User: The site on L-dopachrome isomerase from Gammaproteobacteria is mostly helical, with leucines lying among glutamines, lysines and glutamates. How does an antibody Fv cover the greasy patches while satisfying their polar neighbours?

Target: MPYLKIDTNVSLSYDQKEELMIACSQLLSQLLQKPENYVMISVRAGAHMLFGGTTDPCAYLEFKSLGLPESSTPVFSEAVTKLLAKHTEIDKSRIYTEFSAPERHMWGWNGGTF

Starting Fv: VH: QVQLQQSGPGLVKPSGTLSLTCAVSGASISEFKYASWVRQSPGRGLEWIGGIFYNGVSFYSPSLKSRVTMSVDQPKNQFSLHLTSVTAADTAVYYCARIHLSDFYWGQGTLVTVSS VL: DIQLTQSPSSLSVSVGDRVTITCRASQAIGNQLAWYQQKPGKAPKLLLYAADKLQSGVPSRFSGSGSGTDFTLTISSLQPEDFATYYCQHYGIEWFFGGGTKVEIK

A model of the two together, with the target as the first chain:
């Protein structure tokens, strides 16, 4: 039930997007201790974005999971930021990550809810 | 069957560098994704040193961060630990370990003594 | 930084006793907590993971409970081979260990 959405104004090739998504999926599985088959990653590269009044490289991440451990979000933030910086050239100060833990009944899967 | 086999010297001189290697058999390092080093001493118990992803992204204990590096050698299927400027306080049994879901793998342990 | 506090630090007990060991986290850690048994000269042996899941090959007299900050290891009827030191662990990306609980013969 983990989900990571990546919005960035950086342009990425098909292969770069695939490599980034695979690395993110493996990272989330480890961070959350959840099977990778529950992990969804989406990447929106080349978006039209302004941050701090400039179009310099930036990214906005949405990190969602049922039962997300709030005490671990500093470690999760460091991990996803390091991974994204490795795969792009975005300065870590221009990366935002939003964490959320939806209520079980607000998360649908397989035509039902949790 | 996945196994972690440790190697490295058991005796290190003060101010030297402690270097240990953990070899993975029964799986590739890319299947492991993340592995850690832990040490145990009589005075401080079990202490996490740091961990590393197969792609080189690493995390270190704040108390050791200035002296620790870790690396991955994917062709050799190995993780390595380097701890610099060692003192007697670094004498411990060192373990490599991998924890994911129900998979808890520990190396056999290596006693490293820091002594002149 | 997460701290795990085990209590008690030691126990003096007899074979057949019910043993309860607690582990308290300074921050909520969900269910990402493991329990280990360690005997002198040996590596830690996993007993439970995910707070309450019994590792394969571990006797059913061992059980775990808790979530969030308060966790408990229970041995329903202590056996002679259960005299050991027990540790709790949080195993996110950064790992934290409790100080241990020594269970010794009365």
């Amino acid at each position: 039930m983990p989900y990571l959405k990546i919005d960035t104004n950086v342009s990425l090739s098909y292969d770069q997007k695939e490599e980034l998504m695979i690395a993110c999926s493996q990272l989330l599985s480890q961070l959350l201790q959840k099977p990778e088959n529950y992990v969804m990653i989406s990447v929106r590269a080349g978006a039209h974005m302004l941050f701090g009044g400039t179009t310099d490289p930036c990214a906005y991440l949405e990190f969602k999971s049922l039962g997300l451990p709030e005490s671990s979000t500093p470690v999760f933030s460091e991990a996803v930021t390091k991974l994204l910086a490795k795969h792009t050239e975005i300065d870590k100060s221009r990366i935002y990550t939003e964490f959320s833990a939806p209520e079980r009944h607000m998360w649908g899967w397989n035509g039902g809810t949790f | 069957q996945v196994q972690l086999q440790q190697s490295g010297p058991g005796l290190v001189k003060p101010s030297g560098t402690l270097s240990l290697t953990c070899a993975v058999s029964g799986a590739s390092i890319s299947e492991f994704k993340y592995a850690s080093w832990v040490r145990q001493s009589p005075g401080r118990g079990l202490e996490w040193i740091g961990g590393i992803f197969y792609n080189g992204v690493s995390f270190y204990s704040p108390s050791l961060k200035s002296r620790v590096t870790m690396s991955v050698d994917q062709p050799k299927n190995q993780f390595s630990l380097h701890l610099t400027s060692v003192t007697a306080a670094d004498t411990a049994v060192y373990y490599c370990a991998r924890i994911h879901l129900s998979d808890f793998y520990w190396g056999q342990g290596t006693l490293v003594t820091v002594s002149s | 930084d997460i701290q795990l506090t085990q209590s008690p630090s030691s126990l003096s007990v007899s074979v057949g006793d019910r043993v309860t060991i607690t582990c308290r986290a300074s921050q909520a850690i969900g269910n990402q907590l493991a329990w280990y048994q360690q005997k002198p000269g040996k590596a830690p042996k996993l007993l439970l993971y995910a707070a309450d899941k019994l590792q394969s090959g571990v006797p059913s007299r061992f059980s775990g409970s808790g979530s969030g900050t308060d966790f408990t290891l229970t041995i329903s009827s202590l056996q002679p081979e259960d005299f050991a030191t027990y540790y709790c662990q949080h195993y996110g990306i950064e790992w934290f260990f409790g100080g241990g609980t020594k269970v010794e013969i009365k």

Model: It has to replace displaced water with close-fitting side chains and hydrogen bonds. All structures and outcomes here are computed, not measured. Numbering runs sequentially along each chain. Binder residues carry VH or VL, and all others are the target's. Each trial is compared with the baseline, the best design so far.

User: The first trial is VL Ala28 to His. The alanine's backbone hydrogen-bonds to Ser71. What does this do to predicted binding?

Model: Nothing notable, so the baseline stays. The histidine only grazes Ser71, while VH Leu83 contact is not its doing directly: it is VH Val57 that now reaches Leu83. The lost bond may be minor or offset.

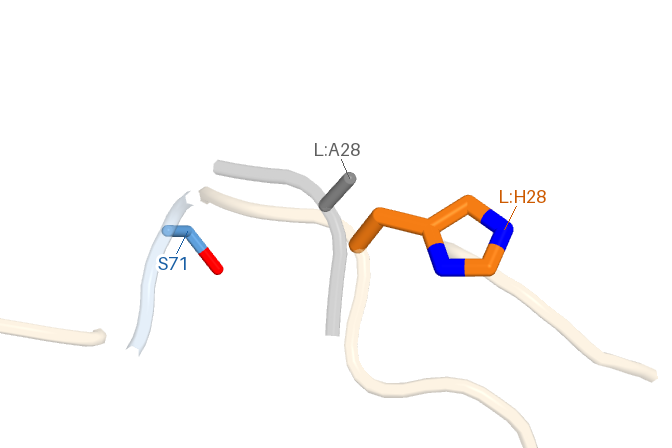
VL Ala28 to His near Ser71, with the old side chain gray, the new one orange and target residues blue. Only one of the repeated predictions is pictured each time, with dashes for its possible hydrogen bonds; some don't hold up in repeat predictions, and the text doesn't count them.

User: Next come VH Val57 to Leu and VL Gln32 to Asn. The valine rests against Lys82, and the glutamine touches Gln33 and bonds to Leu32's backbone. Is the predicted binding worse?

Model: No, it is better, and both mutations are kept. VH Leu57 spans Lys82 and Leu83. VL Asn32 keeps Gln33 but loses the bond, while the VL Gly92 backbone gains one to Gln30. Extra hydrophobic burial may help, though this trial cannot divide the credit.

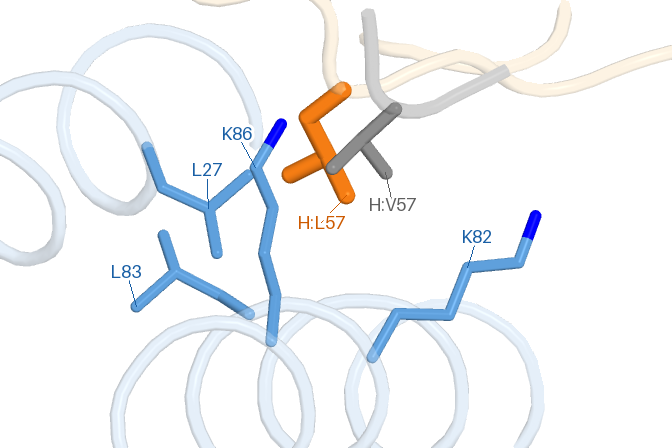
VH Val57 to Leu, with Leu27, Lys82, Leu83 and Lys86.

User: VL Gly30 makes no lasting contact. If the binder carries VL Gly30 to Asp, does modelled binding get stronger?

Model: Yes, and this becomes the baseline. The aspartate lies against Pro69, and VL Asn32 now bonds to Leu32's backbone. Replacing a flexible glycine may steady the loop.

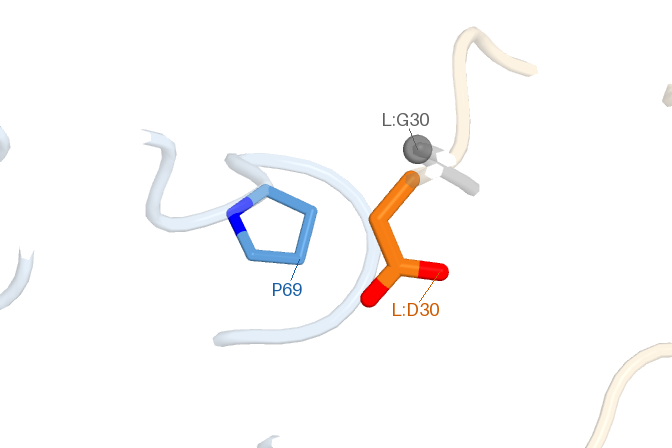
VL Gly30 to Asp beside Pro69.

User: Take VH Leu57 to Ile with VH Arg98 to Leu. The leucine covers Lys82 and Leu83, and the arginine hydrogen-bonds to Gln30. Is the predicted hold firmer?

Model: No, less firm, so neither is kept. VH Ile57 retains those contacts and adds Lys86, but VH Leu98 has no lasting contact. Losing the bond to Gln30 is the likelier cost, since leucine's side chain cannot donate one.

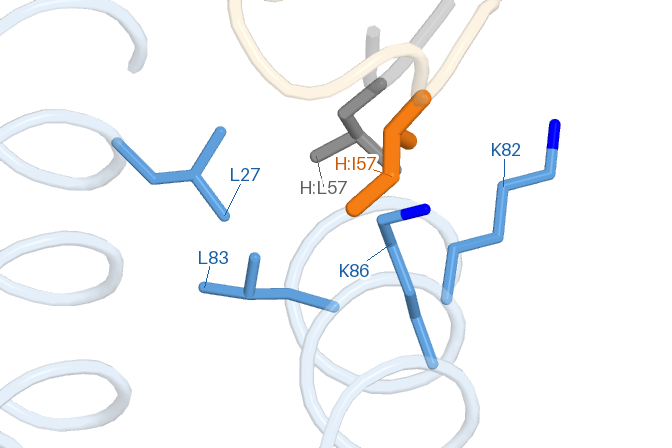
VH Leu57 to Ile, with Leu27, Lys82, Leu83 and Lys86.

User: What's the verdict on VH His100 to Gln with VL Ile29 to Val? The histidine bonds to Ser29 and leans on Gln30, and the isoleucine just brushes Ser71.

Model: Unfavourable, with weaker predicted binding, so the baseline stands. VH Gln100 keeps the Ser29 bond but leaves Gln30, which also loses its bond from VH Arg98. VL Val29 still brushes Ser71. Loosening around Gln30 is a plausible cause.

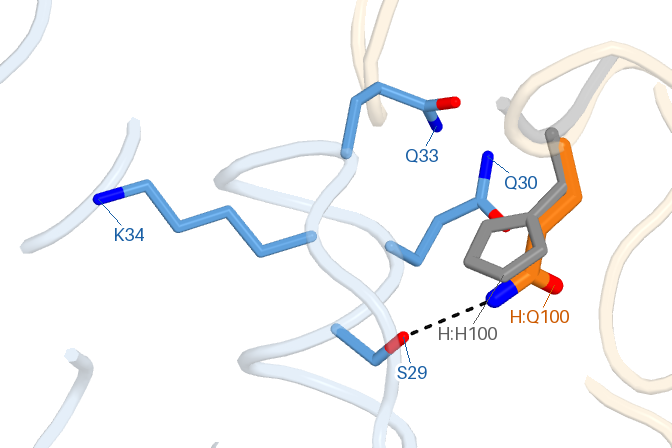
VH His100 to Gln, with Ser29, Gln30, Gln33 and Lys34.

User: VH Phe53 lies across Gln26, Leu27 and Gln30. Does the VH Phe53 to Leu variant hold on as well?

Model: No, it is predicted to hold less well and is dropped. The leucine reaches only Leu27. A broad ring can apparently cover the flanking glutamines too, so being hydrophobic is not enough here.

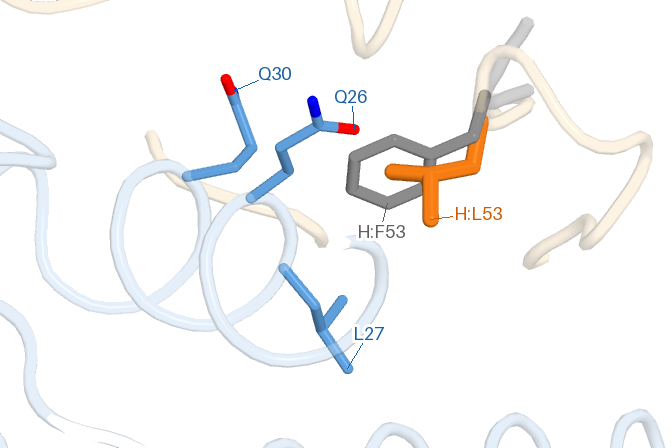
VH Phe53 to Leu, with Gln26, Leu27 and Gln30.

User: VH Ser58 bonds through its backbone to Lys82, and VL Tyr91 rests on Gln33. What do VH Ser58 to Lys and VL Tyr91 to Asn do?

Model: They weaken predicted binding and are set aside. Both positions keep those contacts, but despite gains elsewhere, Gln30 loses VH Phe53 and its backbone bond from VH Ile99. Positive charge near Lys82 could be responsible, as could removing the ring.

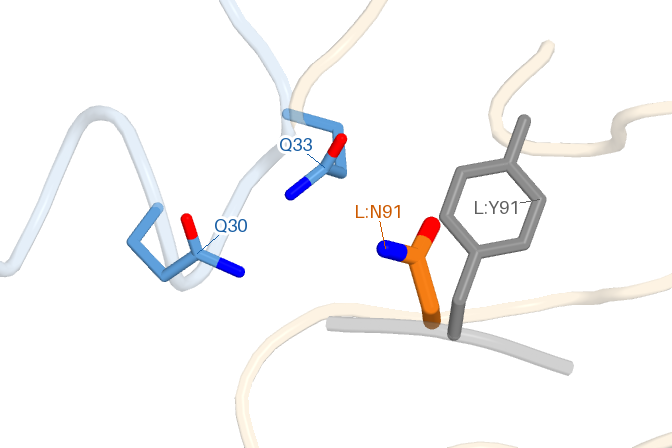
VL Tyr91 to Asn, with Gln30 and Gln33.

User: At that same serine, with its backbone bond to Lys82, is the binder worse after VH Ser58 to Asp?

Model: No, it is predicted to bind better and becomes the baseline. The backbone bond survives, and the carboxylate adds a salt bridge to Lys82. Charge pairing is the likely reason, which also fits the poorer result with lysine here.

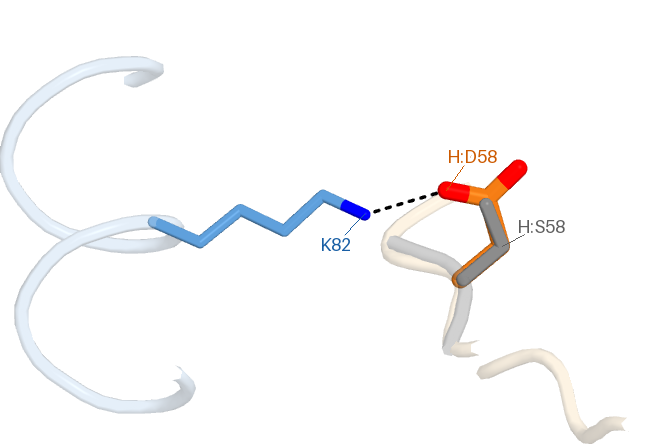
VH Ser58 to Asp beside Lys82.

User: VL Asn32 bonds to Leu32's backbone and touches Gln33. If it reverts, VL Asn32 to Gln, does binding get stronger?

Model: No, it is predicted to weaken, so asparagine stays. Glutamine makes the same contacts, but VL Asp30 leaves Pro69. The shorter amide probably lets this loop sit better, at least with that aspartate present.

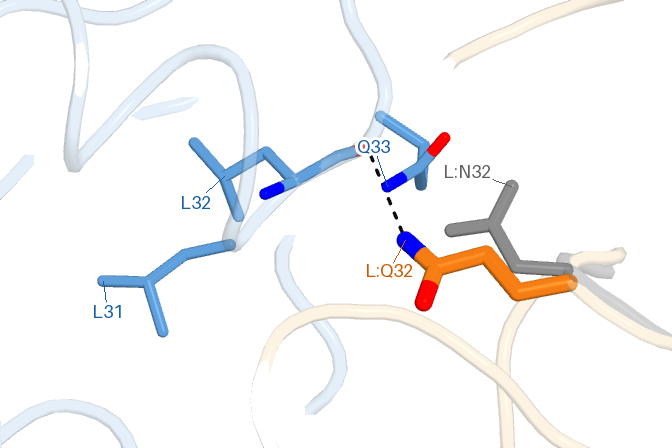
VL Asn32 to Gln, with Leu31, Leu32 and Gln33.

User: Now VH Asn55 to Leu with VL Tyr91 to Phe. The asparagine skims Ala23 and Lys86, and the tyrosine rests on Gln33. Is the hold firmer?

Model: No, the modelled hold is much weaker, and both are discarded. VH Leu55 only skims Ile22 and Gln26, and VL Phe91 still meets Gln33. Elsewhere, VH Arg98 and VL Asn32 lose their hydrogen bonds and VL Asp30 leaves Pro69. That suggests a wider shift, which either mutation could cause.

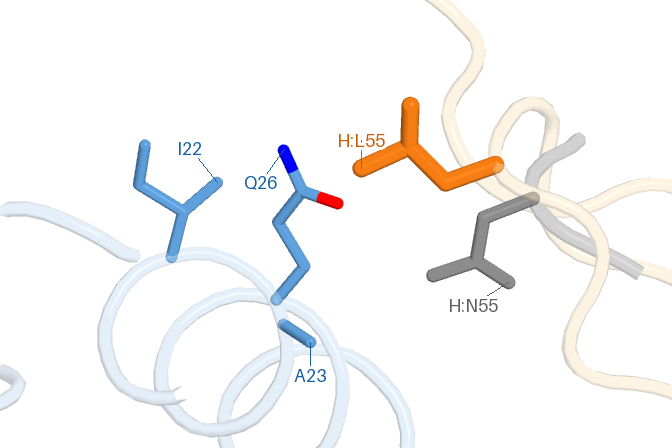
VH Asn55 to Leu, with Ile22, Ala23 and Gln26.

User: What's the verdict on VL Tyr91 to Gln with VL Ile93 to Met? The tyrosine contacts Gln33, and the isoleucine contacts Leu27, Gln30 and Leu31.

Model: Strongly unfavourable, with far weaker predicted binding, so the baseline holds. VL Gln91 adds a bond to Gln30 and VL Met93 adds Val75, yet the backbone bonds from VH Ile99 to Gln30 and VL Ala28 to Ser71 disappear. Local gains may come at the expense of the overall fit.

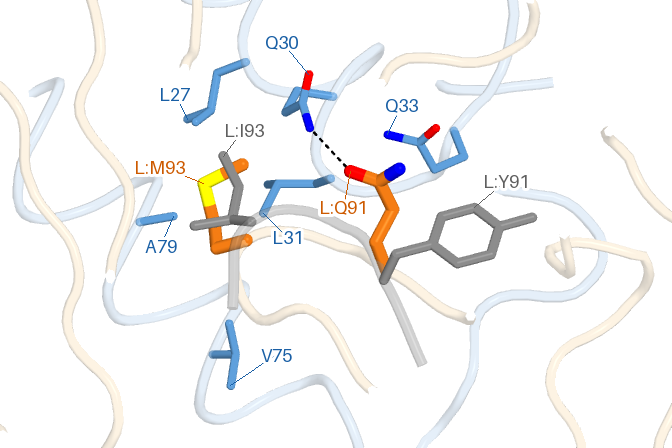
VL Ile93 to Met and VL Tyr91 to Gln, with Leu27, Gln30, Leu31, Gln33, Val75 and Ala79.

User: VH Ser30 has no regular partner on the target. Does the VH Ser30 to Arg variant hold on as well?

Model: Yes, just as well in the prediction, and the baseline is unchanged. The arginine finds no partner either. A salt bridge appears between VH Lys33 and Glu36, without evident benefit.

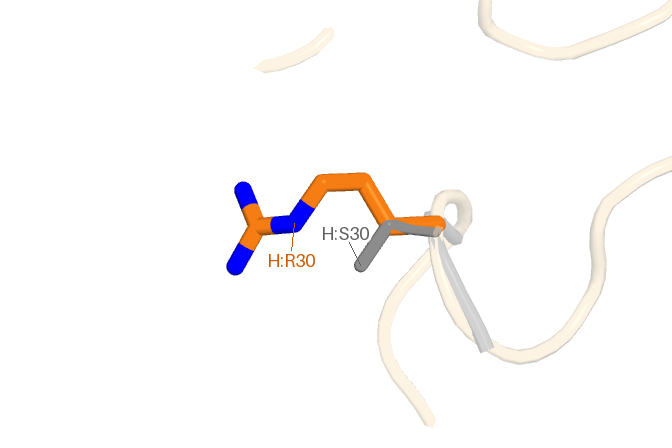
VH Ser30 to Arg, with no target residue close enough to draw.

User: What do VH Ile99 to Pro and VL Tyr91 to Asn do? The isoleucine's backbone bonds to Gln30, and the tyrosine lies against Gln33.

Model: They greatly weaken predicted binding, and neither is kept. VH Pro99 merely grazes Gln30 and Gln33. VL Asn91 gains a bond to Gln33, but VL Ala28 and VL Asp30 lose Ser71 and Pro69. Proline lacks a backbone NH and restricts the loop's shape, which could explain the missing Gln30 bond, though the tyrosine's removal may also matter.

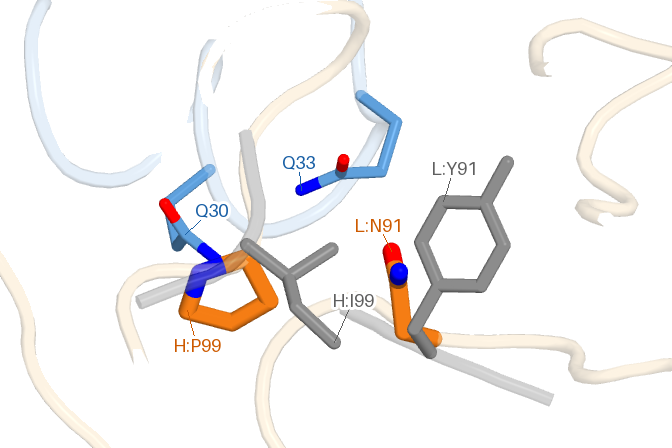
VL Tyr91 to Asn and VH Ile99 to Pro, with Gln30 and Gln33.

User: Consider VH Asn55 to Trp with VL Ile93 to Leu. The asparagine skims Ala23 and Lys86, and the isoleucine meets Leu27, Gln30 and Leu31. Is binding worse?

Model: No, it is predicted to improve, and both join the baseline. VH Trp55 lies against Ala23 and Leu83 and bonds to Gln26, which VH Tyr54 releases. VL Leu93 settles on Leu31 and Val75. The indole offers both broad surface and a hydrogen-bond donor, unlike the leucine tried there, but neither mutation is tested alone.

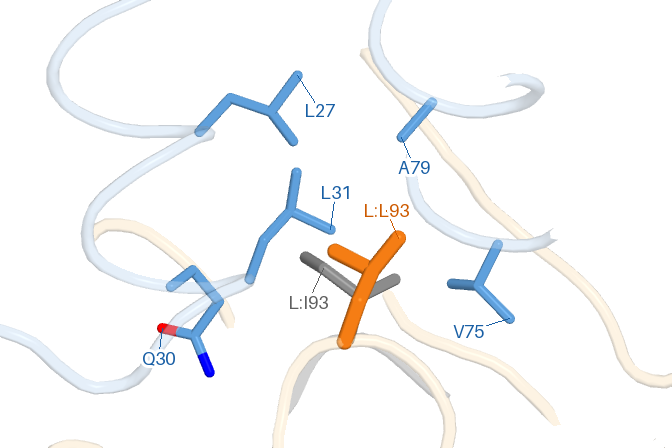
VL Ile93 to Leu, with Leu27, Gln30, Leu31, Val75 and Ala79.

User: VL Glu94 touches Val75 and sits near the similarly charged Glu78. With VL Glu94 to Leu, does binding get stronger?

Model: No, predicted binding stays about the same, so glutamate remains. The leucine keeps Val75 and removes the like-charge pairing, while VL Leu93 trades Val75 for Leu27. Perhaps water already screens the repulsion.

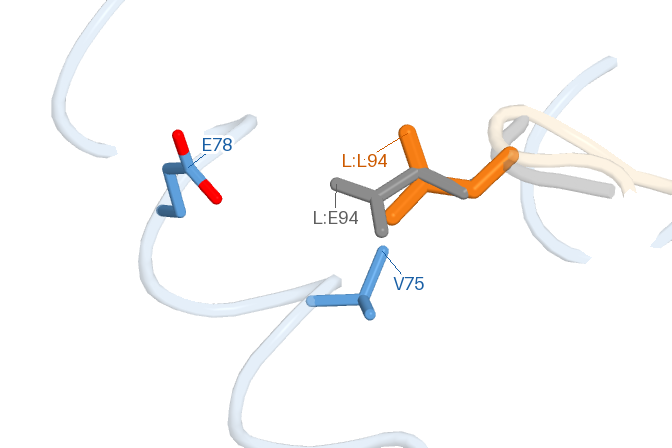
VL Glu94 to Leu, with Val75 and Glu78.

User: VL Ala51 makes no lasting contact. Does VL Ala51 to Val give a firmer hold?

Model: No, the computed hold is about as firm, and alanine stays. Valine also fails to engage the target, so its added bulk presumably goes unused.

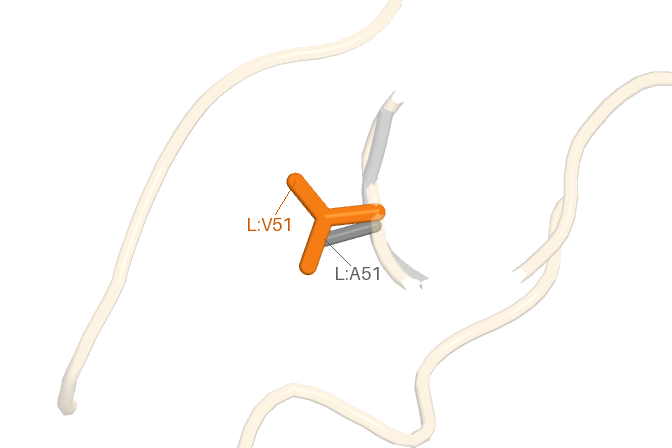
VL Ala51 to Val, with no target residue within drawing range.

User: What's the verdict on VH Phe104 to His, where the phenylalanine has no consistent target contact?

Model: Neutral. Predicted binding is unchanged, as is the baseline. Histidine makes no consistent contact either, so this ring's polarity seems to matter little.

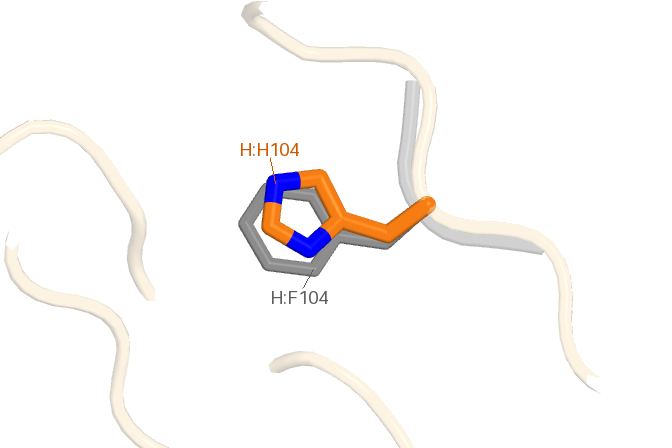
VH Phe104 to His, with no target residue near enough to show.

User: VL Trp95 also lacks a lasting contact. Does the VL Trp95 to Leu variant hold on as well?

Model: Yes, about as well in the model, and it is not adopted. The leucine stays off the target, and VH His100 gains a bond to Ser29's backbone. The large ring appears dispensable for predicted binding.

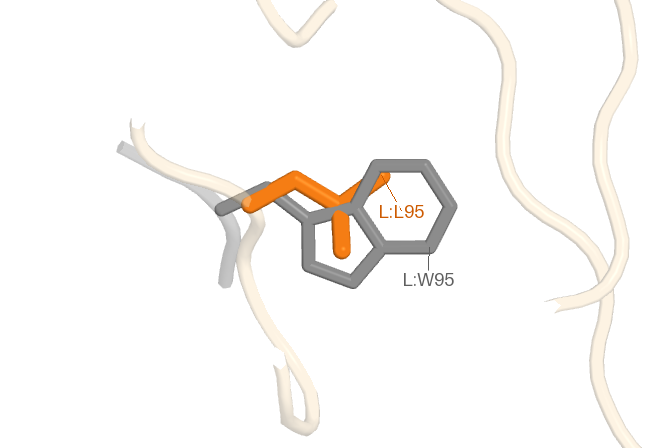
VL Trp95 to Leu, with no target residue close enough to draw.

User: Which design comes out best overall?

Model: The one combining VH Asn55 to Trp, VH Val57 to Leu, VH Ser58 to Asp, VL Gly30 to Asp, VL Gln32 to Asn and VL Ile93 to Leu. It is predicted to bind far better than the start, with a confidently modelled interface.

Final Fv: VH: QVQLQQSGPGLVKPSGTLSLTCAVSGASISEFKYASWVRQSPGRGLEWIGGIFYWGLDFYSPSLKSRVTMSVDQPKNQFSLHLTSVTAADTAVYYCARIHLSDFYWGQGTLVTVSS VL: DIQLTQSPSSLSVSVGDRVTITCRASQAIDNNLAWYQQKPGKAPKLLLYAADKLQSGVPSRFSGSGSGTDFTLTISSLQPEDFATYYCQHYGLEWFFGGGTKVEIK

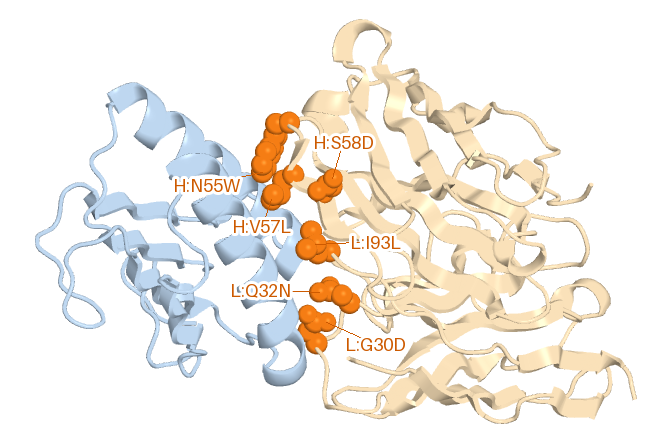
The final complex, with the target pale blue, the binder pale orange and side chains that differ from the start as orange spheres.

User: So what does this target want from a binder?

Model: The predictions favour keeping Gln30 well surrounded, with an aromatic ring at VH Phe53, contact from VH His100, and hydrogen bonds from VH Arg98 and the backbones of VH Ile99 and VL Gly92. Beside Lys82 they favour an acid at VH 58. At the edge they favour VL Asp30 against Pro69, together with the short amide of VL Asn32.

Hydrophobic cover from VH Trp55 and VH Leu57 over Leu83, and VL Leu93 over Leu31 and Val75, also looks favourable, though each arrives in a pair. VL Tyr91 seems worth preserving against Gln33: every replacement accompanies weaker predicted binding, but always with another mutation.

The predictions argue against shrinking VH Phe53 or lengthening VL Asn32 and, less directly, against proline at VH 99, lysine at VH 58 or losing VH Arg98. Mutations that stay clear of the target bring no notable predicted gain, and neither does removing the charge near Glu78.